Designing a minibinder against an acyl-CoA thioester hydrolase

A tryptophan on a helix near the C-terminus is the landmark of this site on our target, an acyl-CoA thioester hydrolase from Desulfovibrionales. It shares the surface with a leucine, an isoleucine and a range of polar and charged side chains.

The target sequence, possibly one domain of the protein, is: MPKLSENFPQPEVWHKHKVFYGETDAMGVVYYANYLKWFEIARNTYISQQGLTYSEIEAKGVFLPVREAHCRYYKPAHFDEIIYIRAAISEWKRASFKFIYEITNYEKSIVLALGYTVHPCVDKKGKPIAVPSWLKQACTIT

The starting binder, 75 residues long, is: DVNLSDEEFKEGAKILDAMSDSDIRKLFEAFKKKSPESLREMRKLVVKILVMGEDSETINRVMAKVTKVYRQVAQ

Predicted starting complex, target first:
């Protein structure tokens, strides 16, 4: 069984989420694709903690699509459970960066899922551009 | 979230650009004295003012200065 990372990158966020009925199948187990939506919510919380929104970043001509998404499921989440989505940027490359995620139970004692997403930086035409240094600077200290 | 006009963002960014390392340190130290949370909130505001109020080259330069000073104060 995977353990909660002791060396998780900083800054990080912990997004608290209560599992809705509409996120589950007939057996009360969360449908796998909703984990990717939870990753997106955690990224929005992360960016908000830096003082920005994705719309504001896009207004500066910087677009951050998802190129890769990965989720590994260890234990199911169920309707009405409270879970946490832990997120941080783990790696910066010249024209991309990587978010990593850990999803836990309420007590933050059990890992339910692990994942990552990879984000190229592109202009409005979809052409790769370097990660702006201001964006990297905004995301290095909490 | 902050309700500033475009003009208010530009004016705030000009003020931040003109501030020395010492001026920025005094600003952050004053908010740190109130609480660690108020320091974090002040940093968030500074980031938003710079991004919304300046062009990319100015943002990069001033953000580097602000981040350097913030790290010194926050440790």
């Amino acid at each position: 069984m995977p353990k909660l990372s002791e060396n998780f990158p900083q800054p990080e966020v912990w997004h608290k989420h209560k599992v809705f009925y509409g996120e589950t199948d007939a057996m009360g187990v969360v449908y796998y694709a909703n984990y990717l939506k939870w990753f997106e919510i955690a990224r929005n919380t992360y960016i908000s903690q830096q003082g920005l929104t994705y719309s504001e970043i896009e207004a500066k001509g910087v677009f951050l699509p998802v190129r890769e998404a990965h989720c590994r499921y260890y234990k199911p989440a169920h309707f009405d459970e409270i879970i946490y989505i832990r997120a941080a940027i783990s790696e910066w490359k010249r024209a991309s960066f990587k978010f990593i995620y850990e999803i836990t139970n309420y007590e933050k004692s059990i890992v339910l899922a692990l994942g990552y997403t990879v984000h190229p930086c592109v202009d409005k035409k979809g052409k790769p551009i370097a990660v702006p240094s201001w964006l990297k600077q905004a995301c290095t200290i909490t | 979230d902050v309700n500033l006009s475009d003009e208010e963002f530009k004016e705030g960014a000009k003020i931040l650009d003109a501030m020395s390392d010492s001026d920025i340190r005094k600003l952050f130290e004053a908010f740190k004295k109130k609480s660690p949370e108020s320091l974090r909130e002040m940093r968030k505001l500074v980031v938003k003012i710079l991004v919304m109020g300046e062009d990319s080259e100015t943002i990069n330069r001033v953000m580097a200065k602000v981040t350097k000073v913030y790290r010194q104060v926050a440790q």

The binder meets the target mainly through its third and fourth helices. Helix 3 lies along target residues Q49 to K60, helix 4 follows S133 to T142, and both reach the tryptophan, W134. Each design modifies the best one so far, which we call the baseline. The structures, and every verdict on whether a mutation strengthens, weakens or maintains binding, come from computation rather than measurement.

What happens with F9Y, which adds a hydroxyl to a helix 1 phenylalanine that has no lasting contact with the target? The modelled interface is essentially unchanged. The tyrosine does not engage the target either, which probably explains the indifference, and the starting design remains the baseline.

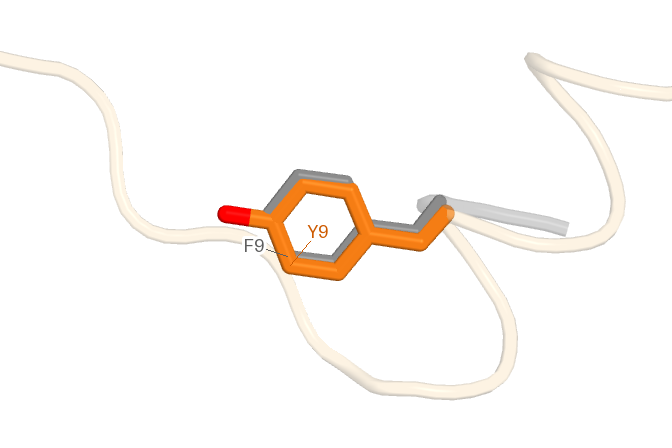
F9Y, with the old side chain gray and the new one orange; target residues, blue in the close-ups, are too distant to appear here. Only one of the repeated predictions is pictured each time, with dashes for its possible hydrogen bonds; a bond that most other predictions lack is treated as absent in the text.

On binder helix 4, N60 hydrogen bonds to the target's S133 and to the backbone of W134. What should we expect from N60F? It is predicted to diminish binding. The phenylalanine rests against S133, but its ring cannot make the amide's hydrogen bonds, and the packing seems a poor exchange. We keep the asparagine.

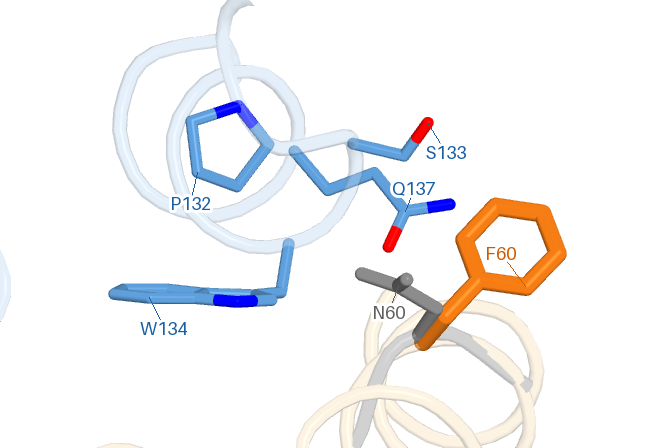
N60F with target residues P132, S133, W134 and Q137.

M52, on binder helix 3, leans against the target's E56. How does M52R fare? The modelled interface improves. Arginine preserves the packing and adds a salt bridge to E56, while the binder's K48 gains a hydrogen bond to the backbone of target G51. A long side chain with a positive tip plausibly suits this carboxylate better than a neutral one. R52 joins the baseline.

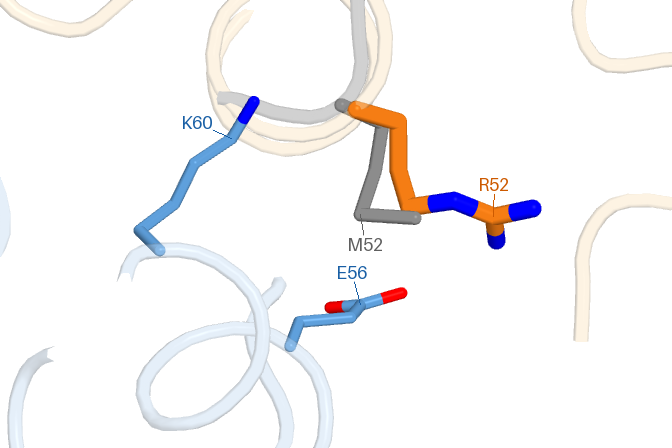
M52R beside the target's E56 and K60.

One turn away, the binder's K48 also touches and forms a salt bridge with target E56, besides bonding to the G51 backbone. What does K48H do? The mutation is predicted to diminish binding, so lysine stays. Histidine hydrogen bonds to E56 and has a backbone-to-backbone bond with G51, but the salt bridge is gone. A shorter, mostly uncharged side chain is probably a weaker partner for the glutamate.

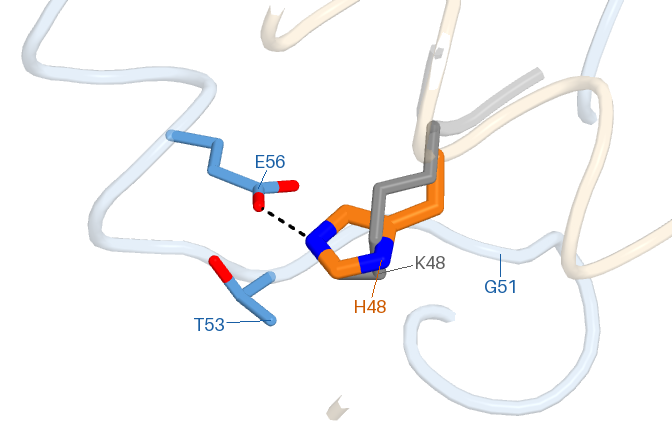
K48H with G51, T53 and E56 of the target.

In the present baseline, the binder's N60 packs against target W134 as well as bonding to its backbone and to S133. How does N60F behave in this setting? The modelled interface deteriorates sharply, and the mutation is dropped. The ring touches S133 and Q137, with the hydrogen bonds gone. Further along helix 4, M63 loses target W134, T67 loses Q137 and R71 loses its bond to T140, suggesting that the ring disturbs how the helix sits.

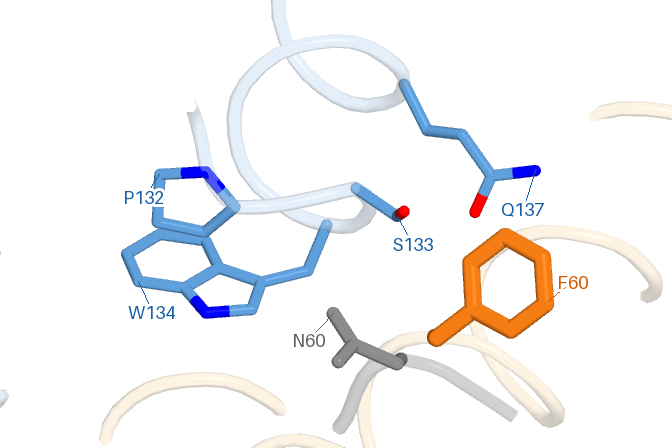
N60F among the target's P132, S133, W134 and Q137.

From binder helix 3, R43 spans both stretches of the site, hydrogen bonding to target Q50 and the A138 backbone while lying against I141. What follows from R43H? Binding is predicted to diminish. Histidine retains only the I141 contact, and the neighbouring binder residue K44 parts from Q50. The ring likely lacks the reach to bridge the two stretches, and the baseline keeps its arginine.

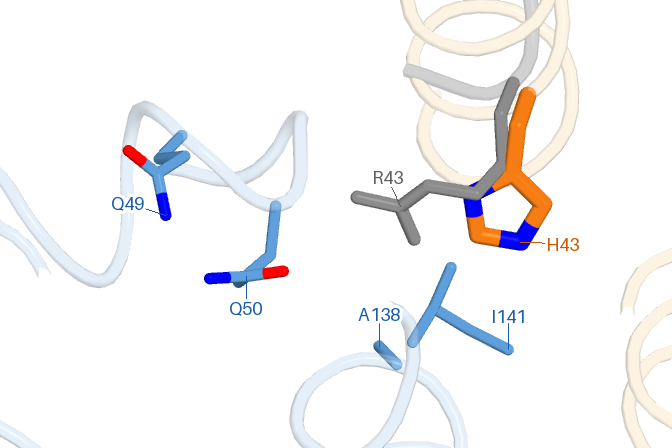
R43H with target residues Q49, Q50, A138 and I141.

M63 on binder helix 4 nestles against the target's W134 and Q137. What if M63W puts a tryptophan there? The modelled interface deteriorates severely. The indole keeps both contacts and adds A138, and the backbone of binder A64 bonds to Q137. On helix 3, however, R43 and K48 lose their hydrogen bonds to target Q50 and G51, and K44 leaves Q50. Extra bulk on one helix may be prying the other away. Methionine stays.

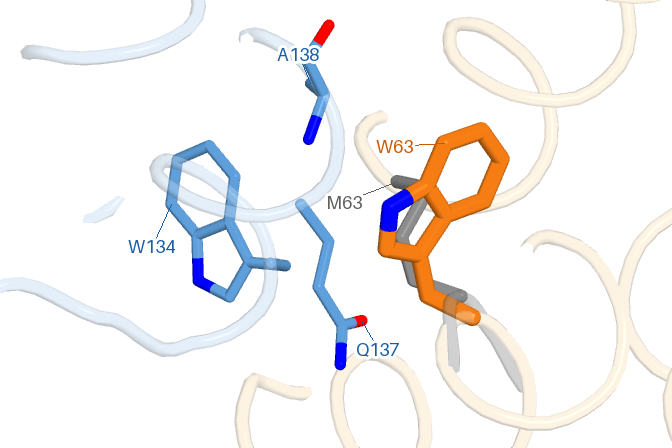
M63W beside the target's W134, Q137 and A138.

Return to the binder's K48, paired with target E56 and bonded to the G51 backbone. Where does K48Y take us? It is predicted to diminish binding greatly and is set aside. Tyrosine makes only a backbone-to-backbone bond with G51 and no contact with E56. Histidine at least held a hydrogen bond to that glutamate, so the larger penalty fits the idea that engaging E56 matters here.

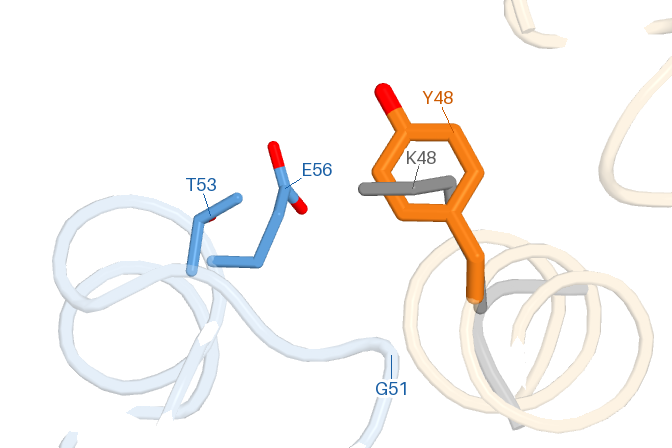
K48Y with target residues G51, T53 and E56.

K44 on binder helix 3 lies across the target's Q49, Q50 and G51 without a salt bridge. What would you predict for K44L? The modelled interface deteriorates markedly. Leucine touches the same residues, so its own contacts do not explain the result. Elsewhere, binder K48 loses its bond to target G51 and binder M63 loses touch with Q137, which may contribute. We retain the lysine.

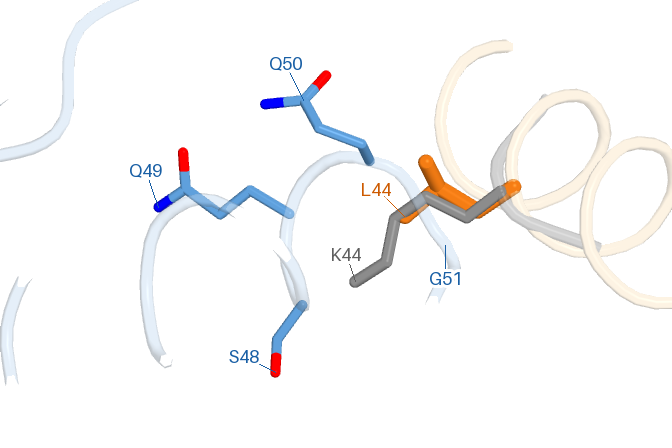
K44L alongside the target's S48, Q49, Q50 and G51.

Near the end of binder helix 4, A74 has no persistent contact with the target. What comes of A74K? It is predicted to boost binding. Lysine reaches target I141 and T142 and hydrogen bonds to the T142 backbone. The binder's R40 and Y70 also settle against T142, and R43 bonds to the I141 backbone, although T67 leaves I141. The longer side chain appears to help secure the target's tail, and K74 is carried forward with R52.

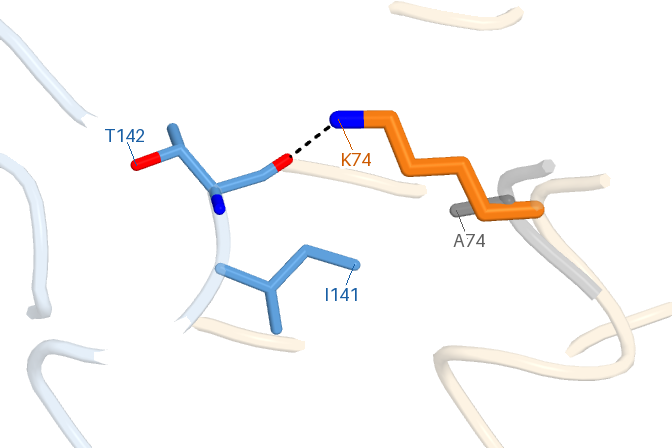
A74K with I141 and T142 of the target.

Early in binder helix 4, S56 only grazes target K60 and W134, while N60 bonds to S133 and the W134 backbone. What do S56W and N60M do together? The modelled interface deteriorates greatly, and neither is kept. The tryptophan contacts target K60, V62 and P132 and bonds to the K60 backbone; the methionine merely touches W134. Losing the asparagine's hydrogen bonds is a likely cost, as with N60F, but we cannot divide the blame between the mutations.

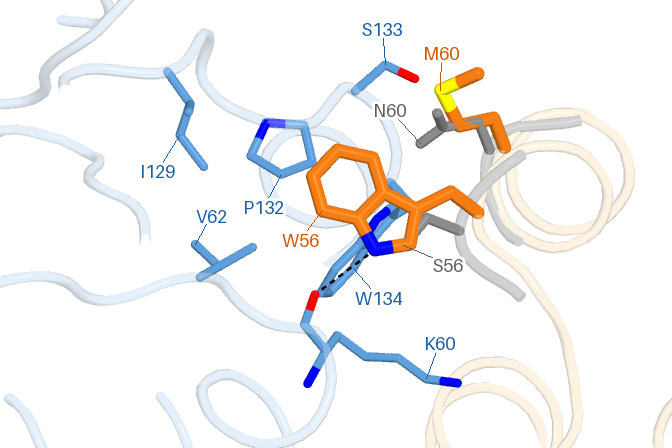
S56W and N60M with target residues K60, V62, I129, P132, S133 and W134.

A64, also on binder helix 4, just brushes the target's Q137. How does A64R turn out? Predicted binding diminishes, so alanine remains. Arginine only skims S133 and Q137, finding no firm partner. Binder R43 and T67 gain some packing, but Y70 no longer packs against target T142, nor K74 against I141, and those losses may outweigh the gains.

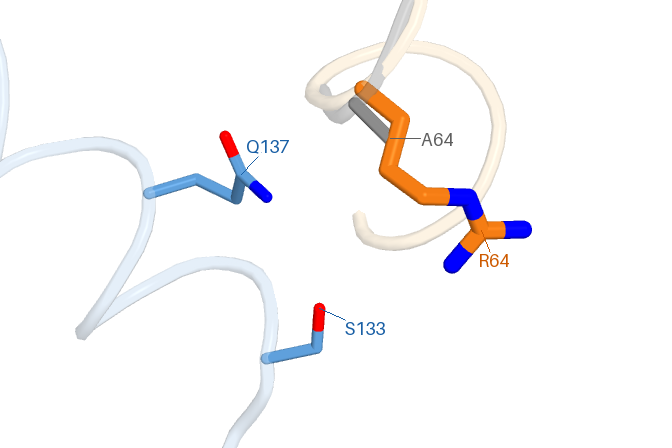
A64R near the target's S133 and Q137.

In the loop between binder helices 3 and 4, E54 uses its backbone to hydrogen bond with target K60. What is the effect of E54P? The modelled interface deteriorates, and the baseline stands. Proline keeps that bond, though the binder's V51 stops packing against K60. The contacts offer little explanation; perhaps proline's ring restricts the backbone in a way that does not suit this turn.

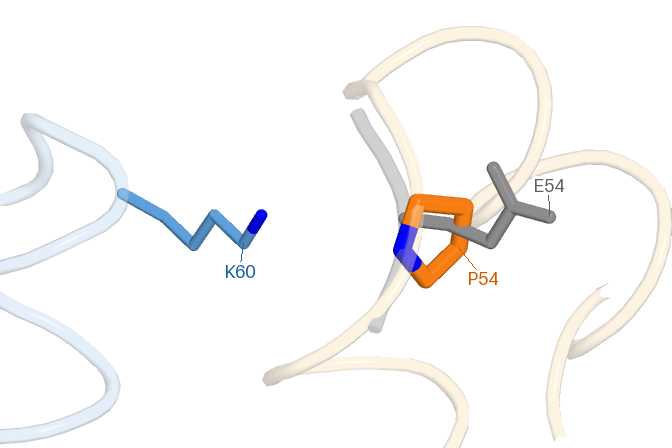
E54P with target residue K60.

R71 on binder helix 4 hydrogen bonds to the target's T140 and rests on I141. What about R71F? It is predicted to diminish binding steeply and is not adopted. Phenylalanine keeps the I141 contact but loses the bond to T140, and binder K74 comes away from I141. The missing bond may matter, or the broad, rigid ring may crowd the target's tail.

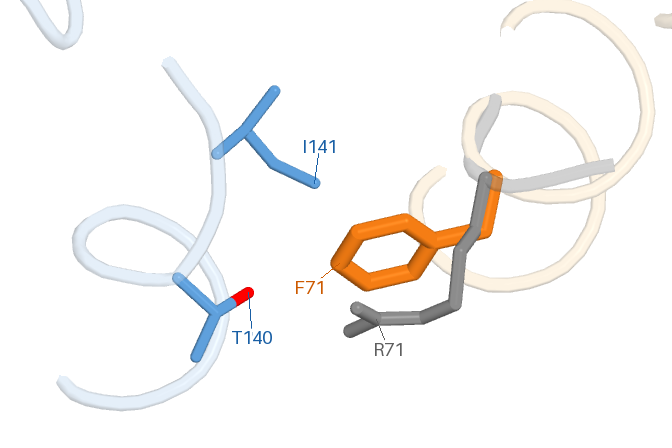
R71F beside the target's T140 and I141.

Take those same binder residues, E54 with its backbone bond to target K60, and R71 with its hold on T140 and I141. What happens when E54G and R71T arrive together? The modelled interface improves, and both enter the baseline. Glycine keeps the backbone bond, threonine sits against I141, and binder T67 now touches T140. Loop flexibility or a compact residue by the tail could be responsible, but neither mutation is tested alone. Notice that the hydrogen bond to T140 and binder V51's packing against K60 vanish here too, so those losses alone probably do not explain R71F or E54P.

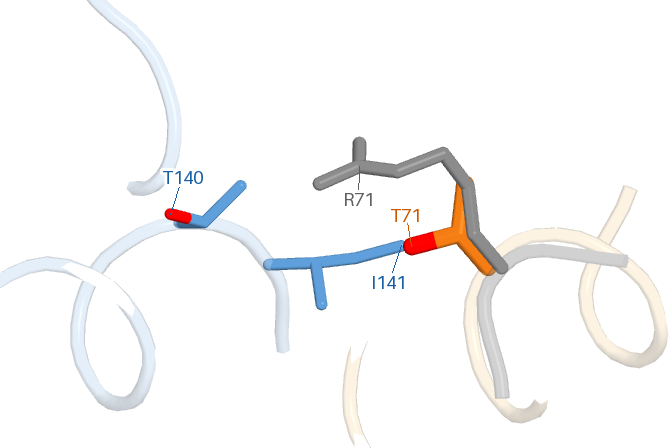
R71T with target residues T140 and I141.

Next door on binder helix 4, Y70 covers target I141 and T142 and hydrogen bonds to the T142 backbone. How does Y70V compare? It is predicted to diminish binding. Valine touches only I141, and binder T67 replaces T71 against that isoleucine. The small side chain presumably cannot reach T142, and it has no hydroxyl to offer. Tyrosine is retained.

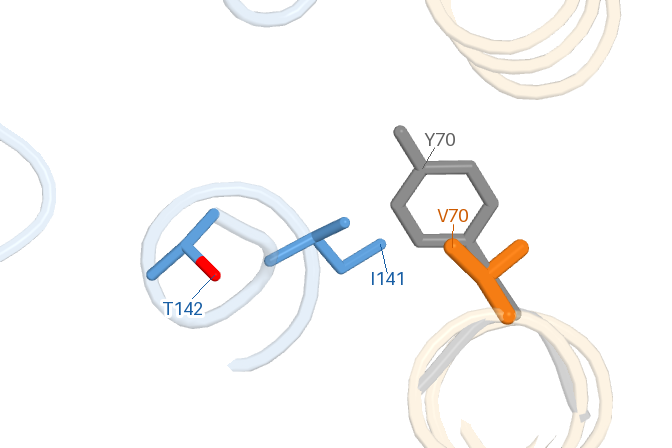
Y70V next to the target's I141 and T142.

On binder helix 3, K44 lies over target Q49, Q50 and G51, while V51 touches L52 and W134 and bonds through its backbone to K60. What do you expect from K44S with V51I? The modelled interface deteriorates substantially, and the pair is discarded. Serine trades the lysine's packing for a hydrogen bond to the G51 backbone. Isoleucine keeps valine's contacts and adds packing against K60, while binder R43 and T67 lose packing against target I141 and T140, respectively. K44L makes the loss of lysine a reasonable suspect, though isoleucine may share responsibility.

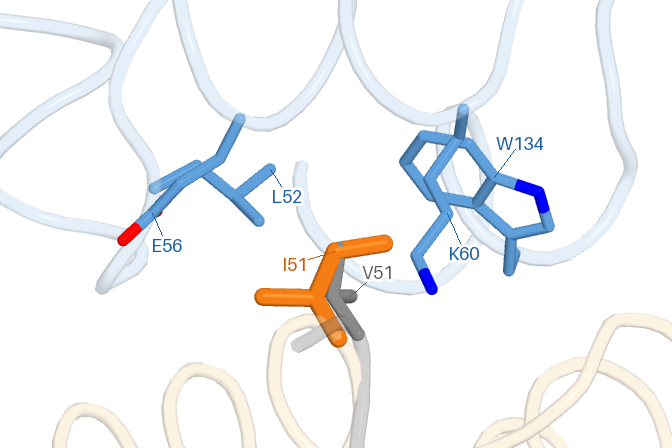
V51I with target residues L52, E56, K60 and W134.

Suppose V51I comes with Y70D, changing both the binder valine against target L52 and W134 and the tyrosine against I141 and T142. What then? The combination is predicted to diminish binding heavily and is not kept. Isoleucine adds packing against target E56 and K60, but aspartate touches only I141. Binder R43 gains contact with T142 while losing its bonds to Q50 and the A138 backbone. Removing the tyrosine probably hurts, as in Y70V, but V51I never appears alone, so its share is unknown.

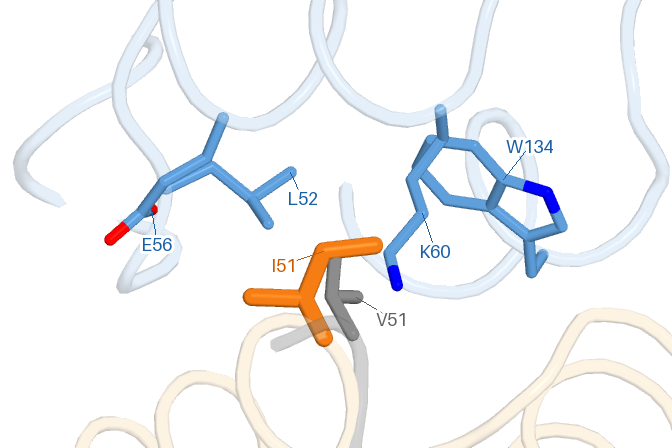
V51I amid the target's L52, E56, K60 and W134.

The best design overall therefore carries M52R, E54G, R71T and A74K. Its modelled interface is greatly improved over the start and is predicted with confidence.

Its sequence is: DVNLSDEEFKEGAKILDAMSDSDIRKLFEAFKKKSPESLREMRKLVVKILVRGGDSETINRVMAKVTKVYTQVKQ

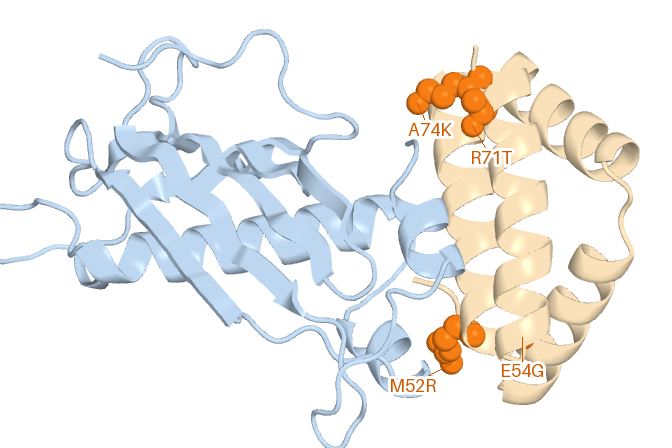
The whole final complex, with the target pale blue, the binder pale orange and the side chains that differ from the start as orange spheres.

So what does this target want from a binder? On helix 3, the predictions favor long, positive side chains: K48 and R52 to pair with target E56, R43 to bridge Q50 and the backbone at A138 and I141, and K44 to lie across Q49 to G51. Moderately sized hydrophobic binder residues, V47, V51, I59 and M63, cover the target's L52 and W134, with the small polar N60 bonding to S133 and the W134 backbone. At the target's tail, they favor binder side chains that can reach T142 and hydrogen bond to it, as Y70 and K74 do. The binder's G54 and T71 are supported only as a pair.

The predictions disfavor aromatic replacements at binder positions 48, 60, 63 and 71, proline at 54, arginine at 64, and shorter substitutes for R43, K44 or Y70. They tend to reward a new contact when it complements the target's chemistry and leaves the surrounding hydrogen bonds and salt bridges in place.